The target is a DNA mimic protein DMP19 C-terminal domain-containing protein from Planctomycetota.

Target sequence: MNDPSTIVAERFDRIVADMASNGCARPDDLAENDRTIYYIVSTRCEMDMGGFNSVFDQLLSESELEYLITCLNRLHATSLANAFSRAHEALRAVRFFDDNGGADNMISDFDRADGTGLLEAIEEELRAGEELWMLDSTLAVLP

Starting minibinder: MEVLLREIRPGIYFLTLSAPRADGSGIIRYNYPLANVDLDDVEWLEEQRREAVEVFREIIREQ

Computed backbone of the complex, before any changes:
Amino acid sequence: MNDPSTIVAERFDRIVADMASNGCARPDDLAENDRTIYYIVSTRCEMDMGGFNSVFDQLLSESELEYLITCLNRLHATSLANAFSRAHEALRAVRFFDDNGGADNMISDFDRADGTGLLEAIEEELRAGEELWMLDSTLAVLP
Amino acid sequence: MEVLLREIRPGIYFLTLSAPRADGSGIIRYNYPLANVDLDDVEWLEEQRREAVEVFREIIREQ
Repeated sequence: MNDPSTIVAERFDRIVADMASNGCARPDDLAENDRTIYYIVSTRCEMDMGGFNSVFDQLLSESELEYLITCLNRLHATSLANAFSRAHEALRAVRFFDDNGGADNMISDFDRADGTGLLEAIEEELRAGEELWMLDSTLAVLP
Repeated sequence: MEVLLREIRPGIYFLTLSAPRADGSGIIRYNYPLANVDLDDVEWLEEQRREAVEVFREIIREQ
């Protein structure tokens, strides 16, 4: 099978299984290209489940978002990197990452960050372009 | 500390752990991966939960 989406999905599943087998290796311990696949695939899965709210409430810390942006730029996915950078700026404008008082506050903080509809508009831009889901040809050939 | 079991794609589960940082500067979060999940195996799931908490406590201490 040489279908890129199948190759990437199988590699992602192997990365997660290996992390689990090693007693929960942290993403920081992954080789660079595996770490790239880990974050890109997990982010698009999270986007499918609940959009940016799910991504920022459940998956990515601020530093992980910064790493994702770095990965996207390294892959020359500049439209994607720009979208996540604008989302990062919107979140920082309301101090989303600085003012978390606990898990119960995350939805309230996201609602505050998206008070002008900017995050929703960026999210719709990403869904309309499907660019995050189209990276598989690039990811499938990473060594 | 909060612990939430999530299926992020078919057959792939994370235990998502979160806690306030000790200095009050936000939330620290960690996604502990699970493989070969059987949702009916309560005893195994509790073992995984305990293991995930131990790893997360070590991560918090490194902060």

Every structure and binding outcome here is a prediction from a modeled interface, and none is measured.

The first trial, I12G, is computed to bind far more weakly than the starting design, our initial baseline. Binder Ile12, on the second strand, rests against Asp13 and Val16 of a target helix. With glycine the complex cannot be placed reliably, probably because no side chain remains to cover that surface.

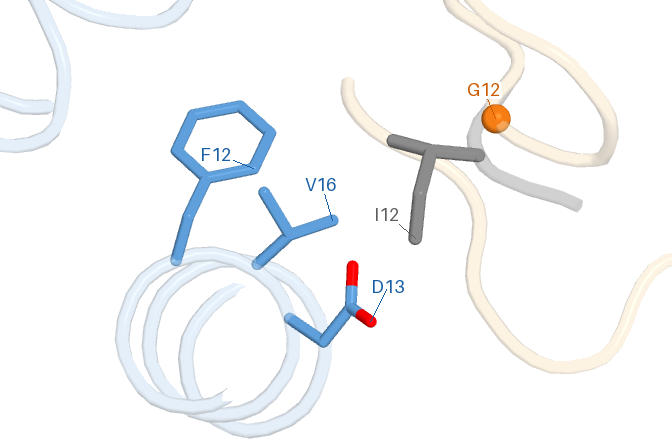
I12G beside target Phe12, Asp13 and Val16, with the old side chain gray, the new one orange and target residues blue. Throughout, dashed lines are the polar contacts of just the one model drawn; the description keeps to bonds found in a majority of the models.

Applied to this binder, R29L is predicted to benefit binding, and it becomes the baseline. On the third strand, Arg29 hydrogen-bonds to the backbone of target Asp57 and leans on Gln58. Leucine gives up that bond but nestles against target Gln58, Leu59 and Leu60, suggesting that this patch prefers a nonpolar partner. Target Gln58 also gains a hydrogen bond from binder Arg6 and a contact with binder Thr16.

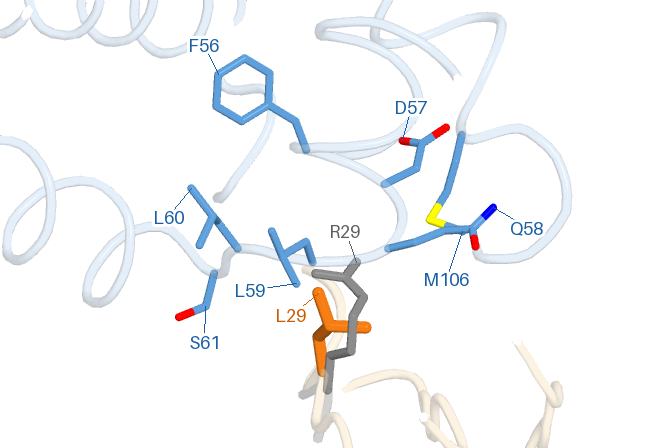
R29L with target residues Phe56 through Ser61 and Met106.

For Y30F, the predicted result is parity with the baseline, so it is not kept. Binder Tyr30, on the third strand, hydrogen-bonds to the backbone of target Ala25, whereas phenylalanine simply lies against that residue. The hydroxyl appears dispensable.

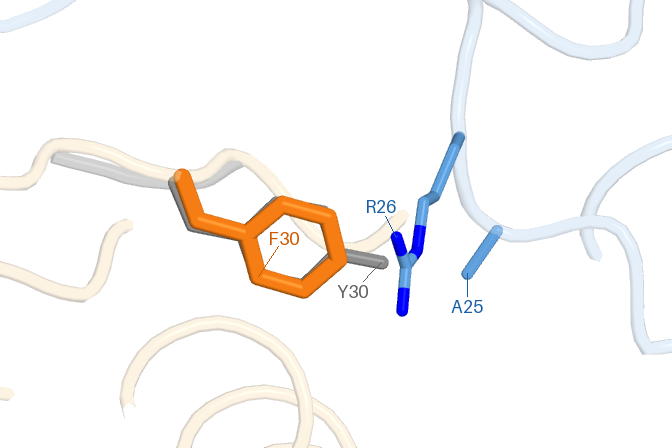
Y30F with target Ala25 and Arg26.

The model gives severely impaired binding for R6L+R9Y. Both arginines sit on the binder's first strand. Arg6 forms a salt bridge with target Glu46 and hydrogen-bonds to Gln58, while Arg9 pairs with target Asp13 and lies along Phe12 and Cys45. The variant has no trustworthy docking. Removing two positive charges that face acidic residues is a plausible cause, though their shares cannot be separated.

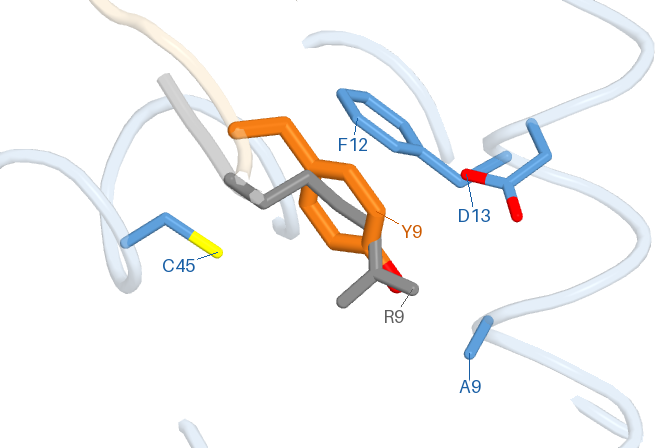
R9Y with target Ala9, Phe12, Asp13 and Cys45.

Computed binding for R9Q is much weaker than the baseline's. Glutamine preserves the contacts with target Phe12 and Cys45 but cannot form the salt bridge to Asp13, and binder Thr16 loses touch with target Gln58. Since the local packing survives, the charge of Arg9 is probably what matters.

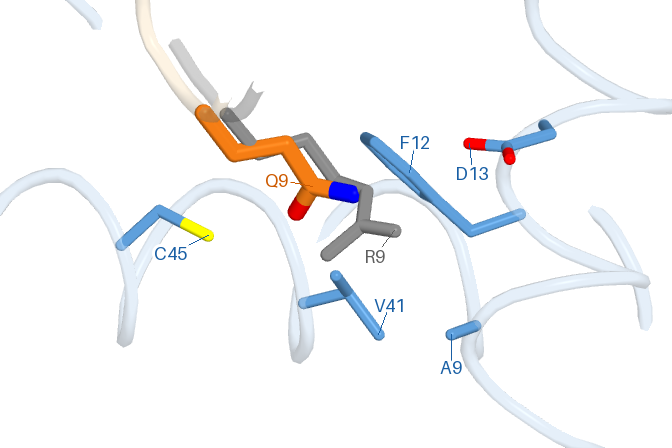
R9Q with target Ala9, Phe12, Asp13, Val41 and Cys45.

I8F+G26Q is predicted to be highly detrimental. Binder Ile8, on the first strand, sits against target Met49, and binder Gly26 lies in a loop that skims target Phe97, Asp98 and Asn100. The variant yields no dependable complex. Both replacements add bulk, so either might crowd the interface.

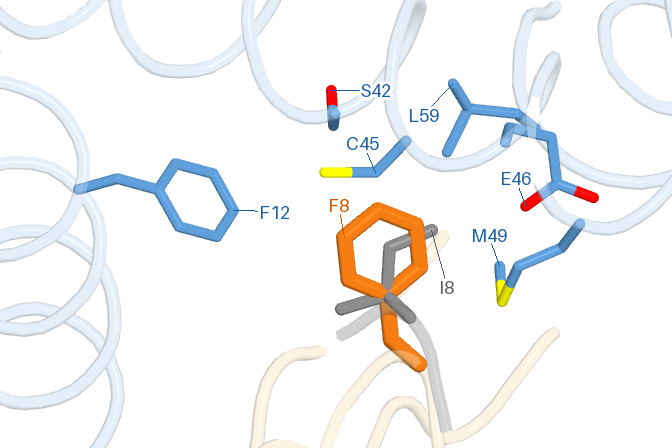
I8F with target Phe12, Ser42, Cys45, Glu46, Met49 and Leu59.

With V55M, predicted binding is about level with the baseline, which stays. Val55, on the binder's helix, only grazes target Arg26, and methionine grazes Ala25 instead. The position seems too peripheral for the longer side chain to help.

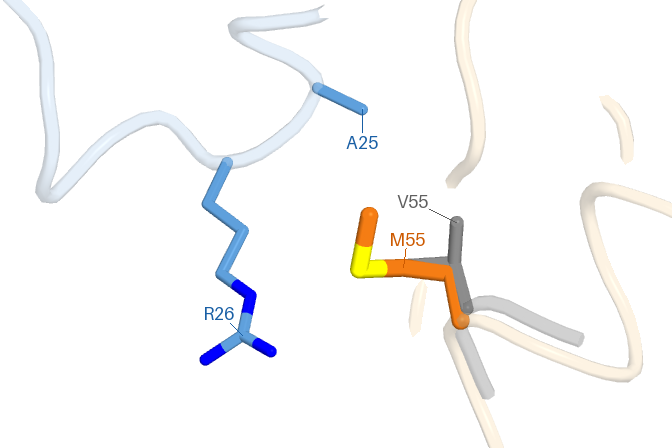
V55M with target Ala25 and Arg26.

The model shows essentially unaltered binding for I12T, which is not adopted. Like isoleucine, threonine touches target Val16, and it turns the packing against Asp13 into a hydrogen bond. Meanwhile, a hydrogen bond from binder Arg6 to target Gln58 disappears. Set beside glycine, this suggests that position 12 needs a side chain to fill the space but tolerates some polarity.

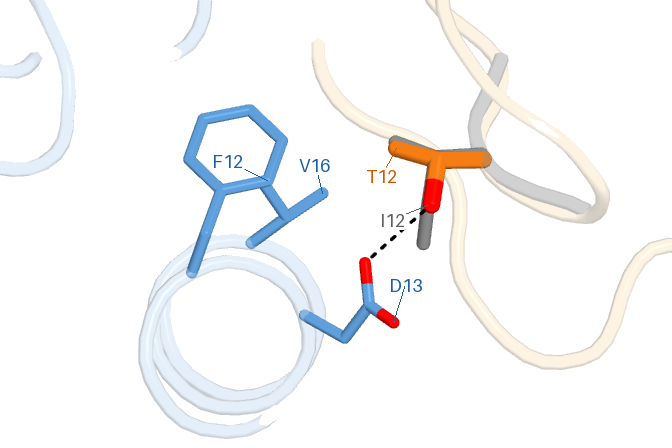
I12T with target Phe12, Asp13 and Val16.

For E7D+L29R, computed binding falls far below the baseline. Binder residue 7, on the first strand, merely brushes target Met49 as either acid. Arg29 recovers its bond to the backbone of target Asp57 but abandons Leu59 and Leu60, and the added contacts of binder Arg6 and Thr16 with target Gln58 vanish. Undoing the earlier leucine replacement probably explains much of the loss, although E7D may contribute.

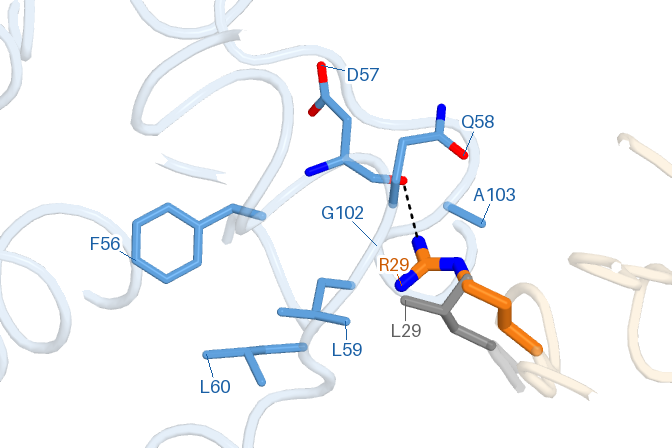
L29R with target residues Phe56 through Leu60, Gly102 and Ala103.

F14V+L34Q is expected to harm binding greatly. Binder Phe14, on the second strand, lies against target Tyr38 and Leu59, while binder Leu34, on the third, lightly touches target Val16 and Ala20. The model cannot settle on an arrangement for the variant. Valine may leave a gap where the ring sat, and glutamine may suit its nonpolar neighbors poorly, but neither is tested alone.

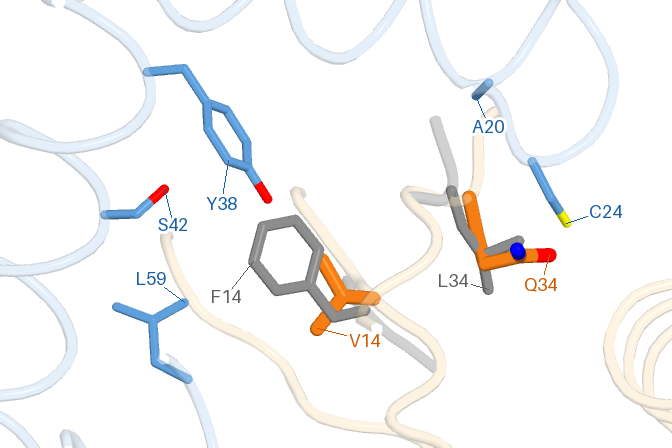
F14V+L34Q with target Ala20, Cys24, Tyr38, Ser42 and Leu59.

The prediction for R9P is a large loss relative to the baseline. No reliable complex forms to show what succeeds arginine's contacts with target Phe12, Cys45 and Asp13. Proline may distort the strand, but it also lacks positive charge, as do the tyrosine and glutamine tried here, which points again to the salt bridge.

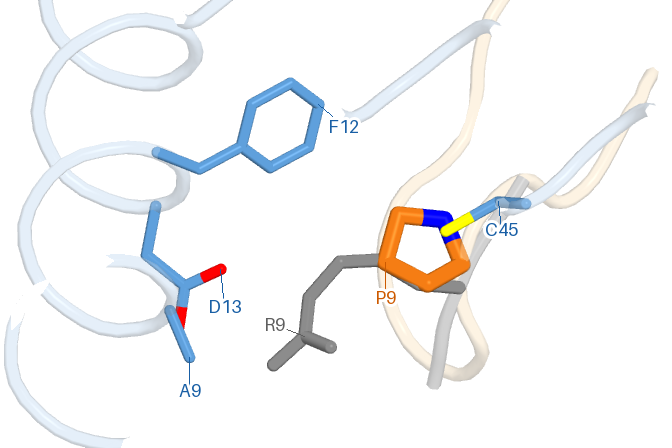
R9P with target Ala9, Phe12, Asp13 and Cys45.

Modeled binding for Y30F+A35F is about unchanged, and neither replacement is retained. Binder residue 30 loses its hydrogen bond to target Ala25 and this time finds no lasting contact. In a binder loop, Phe35 touches target Ala17 just as alanine does, so the larger ring apparently adds little.

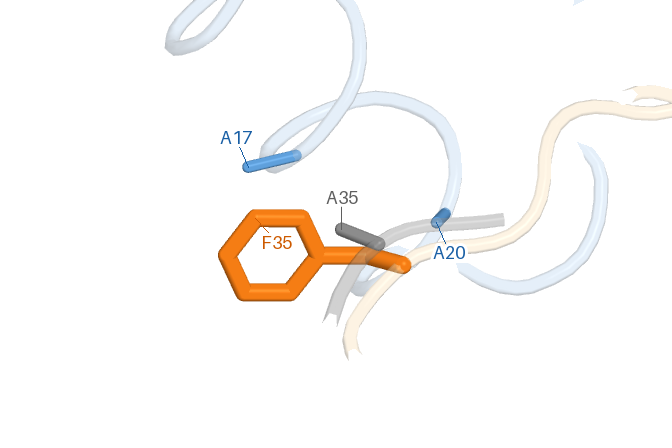
A35F with target Ala17 and Ala20.

N31S+E62N is computed to bind far more weakly. Binder Asn31, on the third strand, hydrogen-bonds to the backbones of target Gln58 and Leu59, but the shorter serine reaches only Gln58. On the binder's helix, Asn62 forfeits the salt bridge that glutamate makes with target Arg26. Binder Tyr30 also loses its bond to target Ala25. New contacts, from binder Ile27 to target Met106 and binder Tyr32 to target Cys24, apparently cannot offset these combined polar losses.

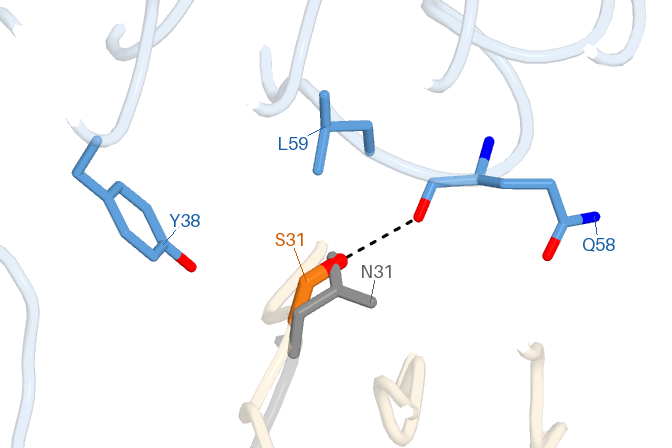
N31S with target Tyr38, Gln58 and Leu59.

S25K+A35T is predicted to be beneficial, and both replacements enter the baseline. In its binder loop, Lys25 adds target Asn100 to serine's glancing contacts with Phe97 and Asp98. Binder Thr35 covers target Val16 as well as Ala17, which phenylalanine does not manage. The wider packing may help, as may a positive charge near target Asp98, though no salt bridge appears and neither effect is isolated.

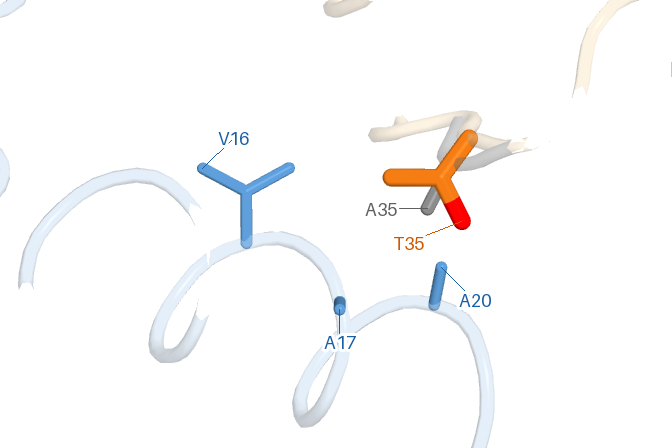
A35T with target Val16, Ala17 and Ala20.

For L4I+I8V, the predicted result is a loss against this baseline. Binder residue 4, on the first strand, only brushes target Gln58 either way. Binder Ile8 fits against target Phe12 and Met49, whereas the shorter valine makes just faint contact with Cys45, Glu46 and Met49. Looser packing is the likelier explanation, although L4I cannot be excluded.

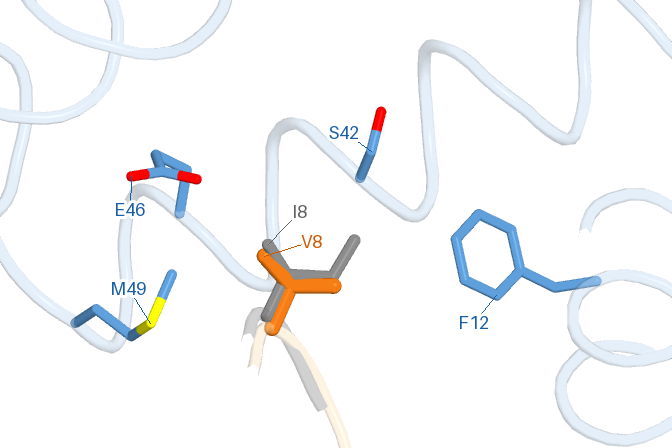
I8V with target Phe12, Ser42, Glu46 and Met49.

The model gives improved binding for I27K+E51R, and the pair is carried forward. Binder Ile27, on the third strand, has no persistent target contact in the baseline, but lysine forms a salt bridge with target Asp57 and hydrogen-bonds to its backbone. Residue 51, on the binder's helix, stays clear of the target before and after. Lys27 offers the visible explanation, though Arg51 could contribute through longer-range attraction to this acidic target.

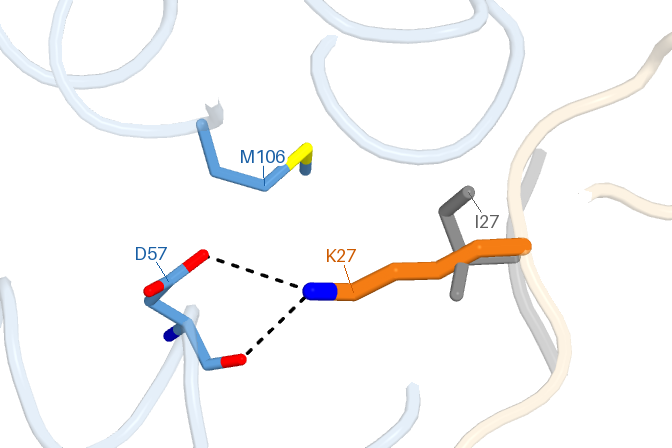
I27K with target Asp57 and Met106.

The best design overall carries S25K+I27K+R29L+A35T+E51R. It is predicted to bind far better than the starting design, with a confidently modeled interface.

Final sequence: MEVLLREIRPGIYFLTLSAPRADGKGKILYNYPLTNVDLDDVEWLEEQRRRAVEVFREIIREQ

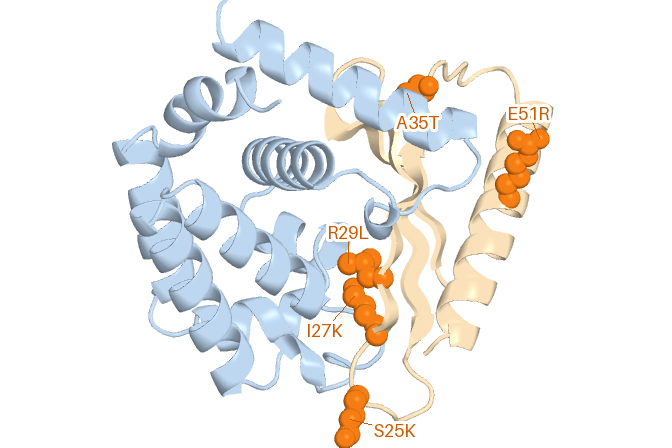
The whole final complex, with the target pale blue, the binder pale orange and side chains that differ from the start as orange spheres.

Against this target, the predictions favor a binder whose strands combine complementary charges with well-fitted nonpolar side chains. Binder Arg9, facing target Asp13, has the clearest support among the charges. Binder Arg6 with target Glu46, Lys27 with target Asp57 and Glu62 with target Arg26 follow the same logic, though each is tested only alongside another replacement.

For packing, the models favor binder Leu29 against target Gln58, Leu59 and Leu60, and isoleucine or threonine at binder position 12 against target Val16. Paired trials also support binder Ile8 by target Phe12 and Met49, Phe14 by target Tyr38 and Leu59, and Thr35 by target Val16 and Ala17. They likewise support Asn31, which is long enough to bond to the target backbone at both Gln58 and Leu59.

The predictions argue against removing the binder's charge at position 9, emptying position 12 or returning arginine to position 29. More tentatively, they discourage resizing Ile8, shrinking Phe14 or enlarging Gly26, whose backbone hydrogen-bonds to that of target Asp98 in the final model. The replacements tried at binder positions 30 and 55 make little predicted difference.